# Recognizing a strand-and-loop surface on a 4'-phosphopantetheinyl transferase

The surface covered by this binder belongs to a 4'-phosphopantetheinyl transferase from Nocardioides. Its strands and loops present small hydrophobic side chains, accessible backbone groups and several arginines. The binder is a helical minibinder of 84 residues.

Target sequence: MTPTVHVAALWGSGHRAFQRARAEAYLADELCLSRVARLCVRCASPGHGRPVPLGASDAVHLSLAYAEDVVLVAWSSAPVGVDVERDAPGRGAGDYGDLRVWTRIEAIVKTSGEGLSREPVDLPELWTSPLPLPEGWVGTVACAVPAELSWRSGHPAHRGGPAAPPR

Starting binder: MNKEIEKLIEEGLKKKGITLKEFKKLIRKSIKNHIKEDPDLTEEEIIELMAIAYLRAAAAGPVSKEELKEYVKGFYDEIIEELK

Backbone model:
Amino acid sequence: MTPTVHVAALWGSGHRAFQRARAEAYLADELCLSRVARLCVRCASPGHGRPVPLGASDAVHLSLAYAEDVVLVAWSSAPVGVDVERDAPGRGAGDYGDLRVWTRIEAIVKTSGEGLSREPVDLPELWTSPLPLPEGWVGTVACAVPAELSWRSGHPAHRGGPAAPPR
Amino acid sequence: MNKEIEKLIEEGLKKKGITLKEFKKLIRKSIKNHIKEDPDLTEEEIIELMAIAYLRAAAAGPVSKEELKEYVKGFYDEIIEELK
Repeated sequence: MTPTVHVAALWGSGHRAFQRARAEAYLADELCLSRVARLCVRCASPGHGRPVPLGASDAVHLSLAYAEDVVLVAWSSAPVGVDVERDAPGRGAGDYGDLRVWTRIEAIVKTSGEGLSREPVDLPELWTSPLPLPEGWVGTVACAVPAELSWRSGHPAHRGGPAAPPR
Repeated sequence: MNKEIEKLIEEGLKKKGITLKEFKKLIRKSIKNHIKEDPDLTEEEIIELMAIAYLRAAAAGPVSKEELKEYVKGFYDEIIEELK
């Protein structure tokens, strides 16, 4: 009934292509996929667009987000979007204000999708959750339906996990 | 069979403001691009990729992933023949 939104943080520096490959490998292993591929439905490019799980036994939606030393991977049986930003000194004081607000908006936009519609995107009210990232990062996940968050820090070679309180 | 699937797809596309002709053009272009640019993808993977991506983006009607894969298979076969 209520889907779980899984989010994992994969820590480690690297340029975007390395981070993407690591995130895709993590998802393929976690979900038993043959691979993760991309397609931009507007321009037909394989080089960008949403990550698409191939070979999954059940429907699953994916989202990736990157900020310097971290890539977030999110997955759920329902449409999901995730965003993360580095909260460096002076960054959040700009014209756009609070990164909490920014990452929430971006997660919602990713969840709602760009699809083939020509309609301007109205920002729907979706379920969202802040992510328990360490100081210096701000992140949010969104889901198209009310959900439960399952957070984990899964990285084989790096440290820097979330400060998840015990409960 | 294909006609019934196309009718369902076209119904979903109307809600997005996209014609069936535009949709077919995008799928064909997507297949060609992936064959050319990602040689590690198998036929089955390309068909599944197209089905999942376009089902989520446009064909919101009652078409199943398996029905859309069958439809896309037709385009894939035509593209392979064209590339010979």

Binder helix 2 lies against the target loop from R38 to P46, while helix 3 covers target L39, V41, V52 and L54. Every structure and binding outcome here comes from computation rather than experiment. Each mutant is built on, and compared with, the incumbent, the best design so far.

## 1. E45Q/A58I

In helix 3, binder E45 hydrogen-bonds to target S34, touches L54 and forms a salt bridge with R35. Binder A58 rests against target L116.

Against the starting design, this mutant's predicted binding is better, and it becomes the incumbent. Q45 keeps target S34 and L54 but gives up R35, while I58 only grazes L116. Elsewhere, binder K16 and E22 engage target R118. The original salt bridge appears dispensable, though neither substitution can be credited alone.

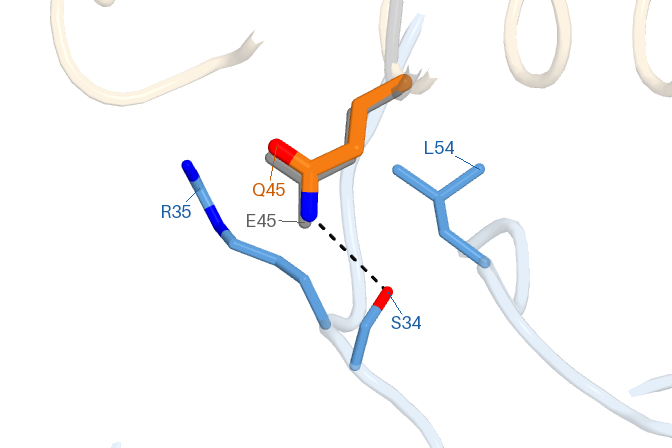
E45Q beside target S34, R35 and L54, with the old side chain gray, the new one orange and target residues blue. Throughout, dashed lines are the polar contacts of just the one model drawn; a bond that most other predictions lack is treated as absent in the text.

## 2. A57Q/A60P

Binder A57, in helix 3, touches target V41 and L116. Binder A60, in the following loop, has no lasting contact.

A57Q/A60P is predicted to make a tighter binder, and the new incumbent carries both substitutions along with E45Q/A58I. Q57 keeps target V41 and reaches R50, while P60 stays off the interface. Binder L26 settles against target V41 and A44, and binder L49 against target R38. Glutamine's reach may help, or proline may stiffen the loop.

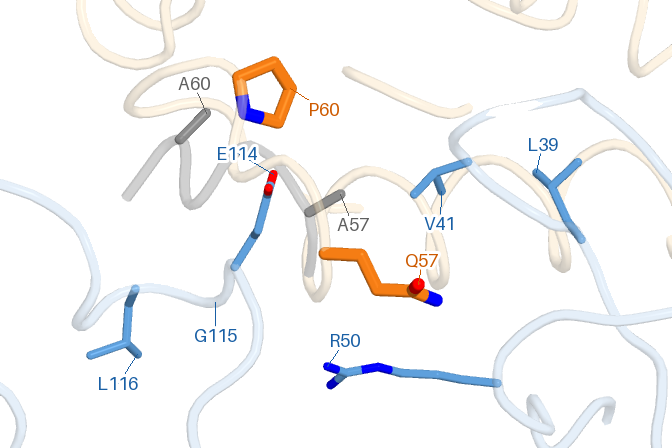
A57Q/A60P with target V41, R50 and L116.

## 3. L41Q/Q57Y

Binder loop residue L41 leans on target R35, and binder Q57 spans target V41 and R50.

The prediction classes L41Q/Q57Y as strongly affinity-reducing. Q41 still meets target R35, but Y57 loses R50, and binder L26 and H34 shed nonpolar contacts. A rigid ring may fit this spot less well than a flexible amide.

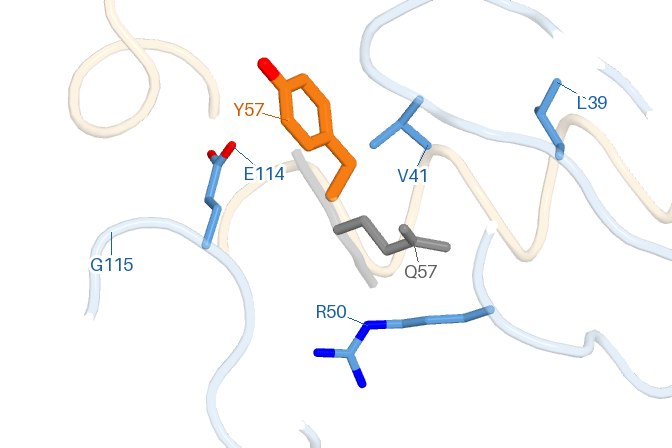
Q57Y with target L39, V41 and R50.

## 4. K16R/A59W

Binder K16, in helix 1, brushes target E114 and R118. Binder loop residue A59 has no regular partner.

The modelled outcome is a greatly destabilized complex. Neither new side chain holds on to the target, and binder L26 and L49 lose the contacts gained in mutant 2. The contacts at the substituted positions do not explain so large a loss.

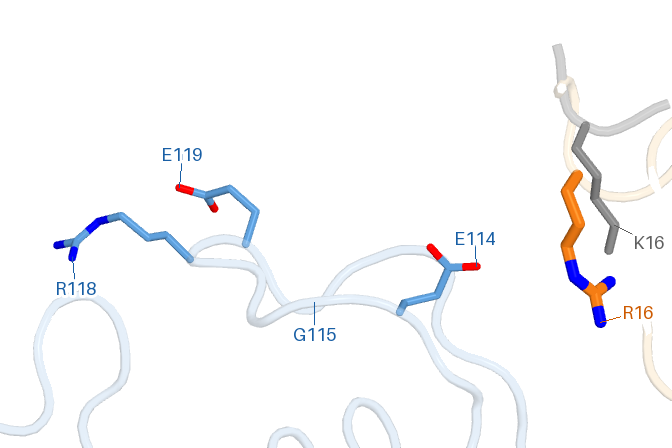
K16R with target E114, G115, R118 and E119.

## 5. K16E/E37F

Binder K16 lies at the fringe near target E114 and R118, while binder E37, in helix 2, rests on target P46.

Introducing K16E/E37F sharply lowers predicted affinity. E16 gains target L116 and a hydrogen bond to the S117 backbone, but F37 scarcely reaches P46 and binder L26 disengages. Peripheral gains apparently cannot offset a less favorable seating of helix 2.

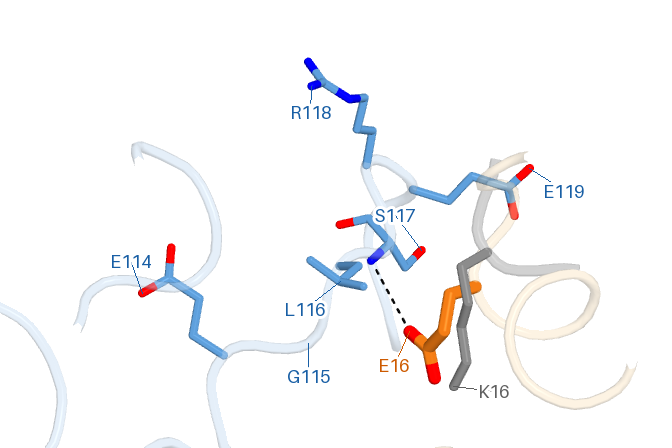
K16E with the target segment from E114 to E119.

## 6. L26Y/E37P

In helix 2, binder L26 fits against target V41 and A44, and binder E37 against target P46.

In predicted binding, this is a long step backward from the incumbent. Y26 meets target R42 and L116 instead, P37 makes no lasting contact, and binder Q45 loses its bond to target S34. The ring may be too bulky for leucine's place, and proline may disturb the helix.

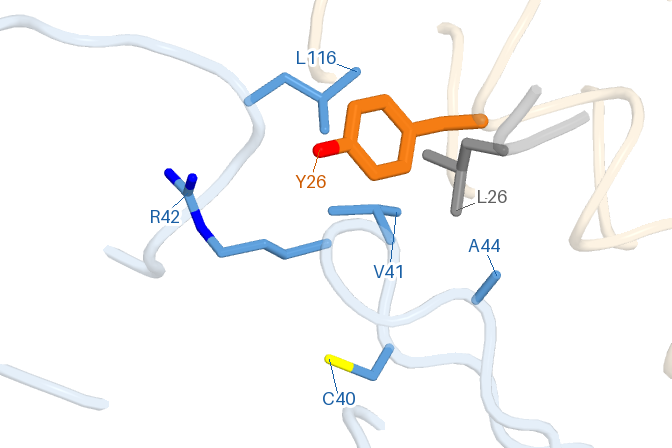
L26Y with target V41, R42, A44 and L116.

## 7. K15H/K16E

In helix 1, binder K15 has no stable contact, and its neighbor K16 skims target E114 and R118.

Set against the incumbent, the mutant's computed binding is worse. H15 remains unengaged and E16 brushes target G115 to S117. Binder F23, S30 and Y54 gain contacts, while binder L26 and L49 lose some. K16E accompanies a similar exchange in mutant 5, suggesting that charge reversal here shifts how the binder sits.

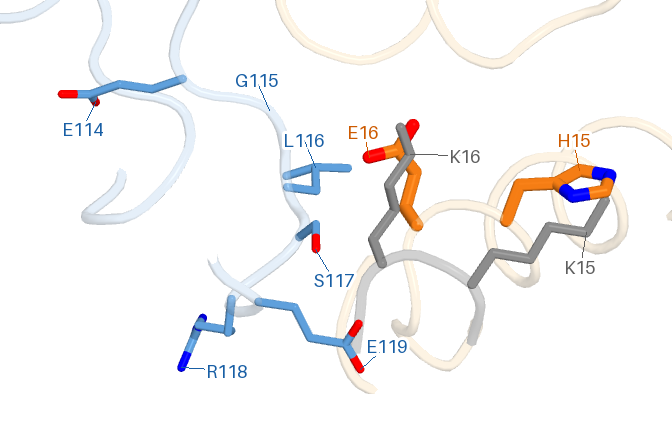
K15H/K16E with the target segment from E114 to E119.

## 8. L26F/A59E

Binder L26 contacts target V41 and A44, whereas binder A59 lies off the interface.

L26F/A59E is expected to make a much looser binder. F26, like tyrosine before it, moves to target R42 and L116, and E59 finds no partner. Binder R56 also loses target V60 and H61. The shared behavior of the aromatics suggests that leucine's size suits the site, although neither is tested alone.

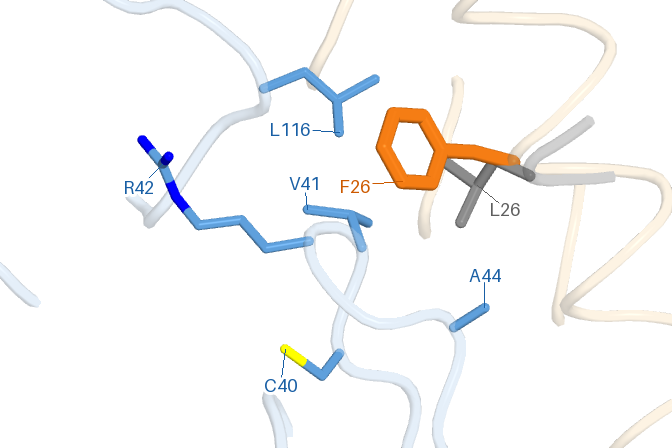
L26F with target V41, R42, A44 and L116.

## 9. L41E/R56H

Binder L41 touches target R35. Binder R56, in helix 3, lies against target H61 and hydrogen-bonds to the backbones of V60 and G115.

This pair is predicted to be strongly affinity-reducing. E41 adds a salt bridge to target R35 and H56 bonds to H61, but the V60 and G115 bonds disappear. Binder Q45 also leaves target S34 and L54. Histidine probably lacks the reach to stand in for arginine.

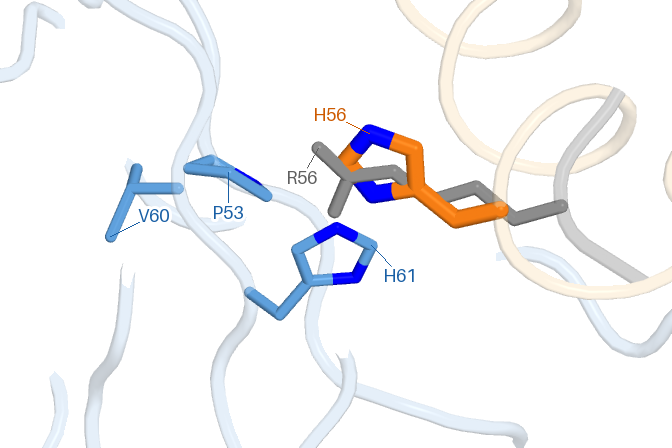
R56H with target P53, V60 and H61.

## 10. K16Q/Q45N

Binder K16 grazes target E114 and R118, and binder Q45 bonds to target S34 while touching L54.

In the model, K16Q/Q45N markedly destabilizes the complex. Q16 only skims target L116 and S117. N45 keeps target L54 but loses S34, plausibly because asparagine is a methylene shorter. Binder L26 again comes away.

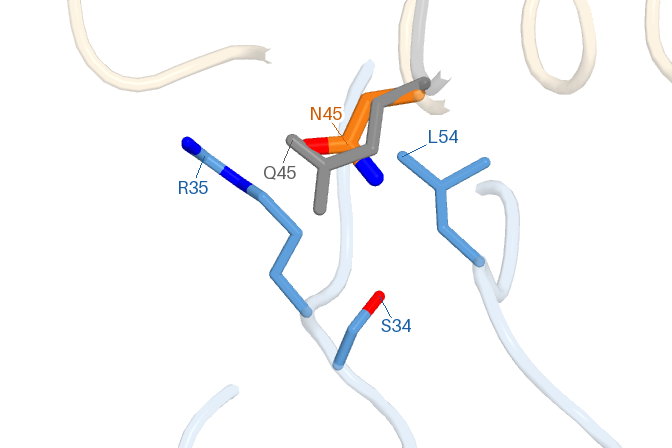
Q45N with target S34, R35 and L54.

## 11. L49Y/R56Q

Binder L49, in helix 3, nestles among target A37, R38, L39, V52 and L54. Binder R56 engages target V60, H61 and G115.

Introducing L49Y/R56Q greatly lowers computed affinity. Y49 keeps leucine's neighbors and adds a bond to the target R38 backbone, while Q56 retains V60 and H61 but loses G115. Binder Q45 and M50 lose target S34 and L39, respectively. Tyrosine's bulk may displace the helix even though its own contacts look favorable.

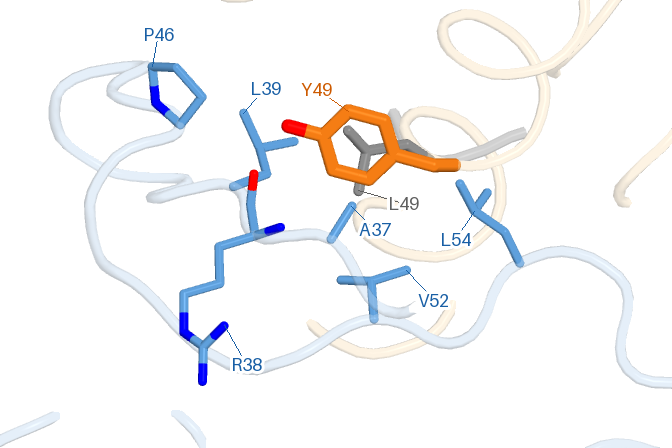
L49Y with target A37, R38, L39, V52 and L54.

## 12. Q45N/E48K

Binder Q45 and E48, both in helix 3, touch target L54 and bond to target S34 and the G55 backbone, respectively.

For predicted binding, this is a large step back. N45 again misses target S34. K48 trades L54 and G55 for the target A56 backbone and a salt bridge with D58, while binder L26 detaches. The new charge pair may draw the binder away from a better fit.

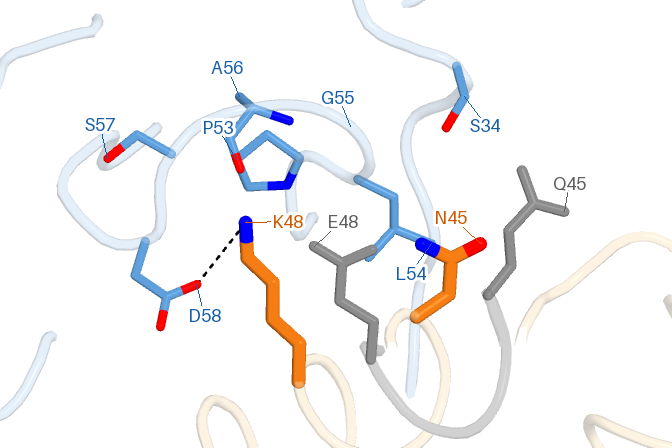
Q45N/E48K with target S34, L54, G55, A56 and D58.

## 13. N33D/H34F

In helix 2, binder N33 and H34 hydrogen-bond to the target backbone at A44 and R38, respectively. H34 also touches target L39 and P46.

Compared with the incumbent, modelled binding is far worse. D33 touches target P46 and F34 retains L39 and P46, but both hydrogen bonds vanish. Neither new side chain normally donates one, a likely cost that new bonds from binder K29 and S30 do not repay.

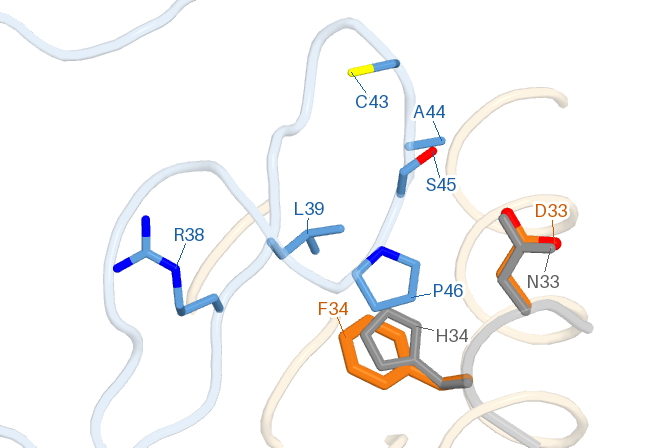
N33D/H34F with target R38, L39, A44 and P46.

## 14. R56T/Q57V

Binder R56 holds target V60, H61 and G115, and binder Q57 meets target V41 and R50.

R56T/Q57V is predicted to loosen binding greatly. T56 merely brushes target R50, and V57 contacts target V41 and L116, as alanine did. These short, β-branched residues probably sacrifice both reach and helix stability.

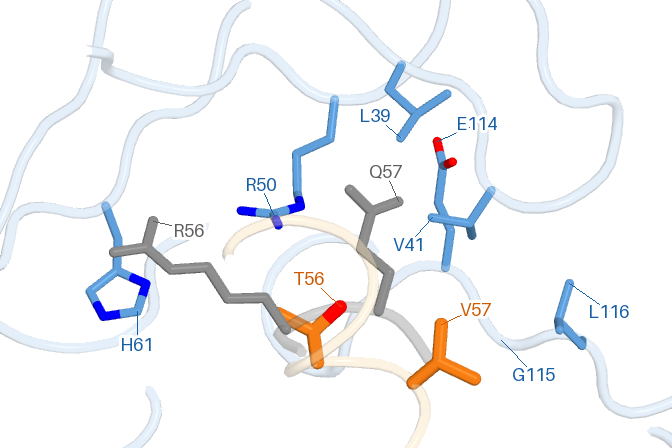
R56T/Q57V with target V41, R50, H61, G115 and L116.

## 15. D38H/L41Q

In the loop before helix 3, binder D38 forms a salt bridge with target R35, which binder L41 also touches.

The computed verdict is strongly affinity-reducing. H38 turns to target P46, while Q41 stays on R35. Binder D40 takes over the salt bridge, so the loss may owe more to binder L26 disengaging and binder Q45 releasing target S34.

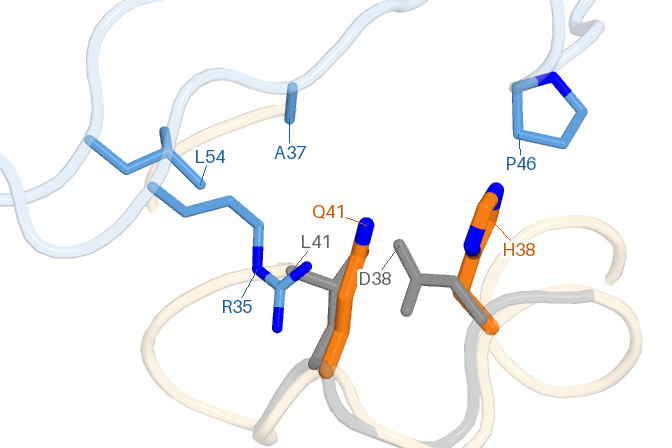
D38H/L41Q with target R35, A37, P46 and L54.

## What the target wants from a binder

The best design is mutant 2, carrying E45Q/A57Q/A58I/A60P. Its predicted binding is far better than that of the starting design, and its interface is modelled with confidence.

Final binder: MNKEIEKLIEEGLKKKGITLKEFKKLIRKSIKNHIKEDPDLTEEQIIELMAIAYLRQIAPGPVSKEELKEYVKGFYDEIIEELK

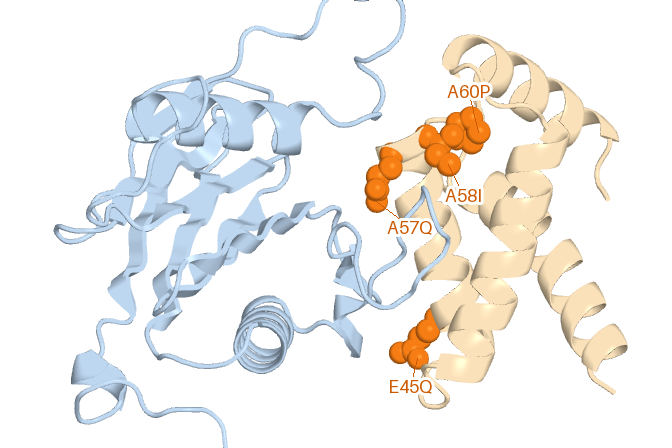
The final complex, with the target pale blue, the binder pale orange and side chains that differ from the start as orange spheres.

Because substitutions come in pairs, preferences at single positions remain inferences. The predictions favor an aliphatic center: binder L49 among target A37, L39, V52 and L54, binder L26 on target V41 and A44, and binder I58 beside target V41. Most rejected mutants lose L26 contacts, even when the substitutions lie elsewhere.

Around that center, they favor polar side chains that reach their partners. Binder N33, H34, E48 and R56 bond to the target backbone, binder Q45 reaches target S34, binder Q57 spans target V41 and R50, and binder D38 pairs with target R35.

They disfavor aromatics at binder positions 26, 49 and 57, shorter side chains at 45 and 56, and the loss of donors at 33 and 34. No mutant replacing binder K16 improves predicted binding, and neither does adding a salt bridge at the expense of the established contacts.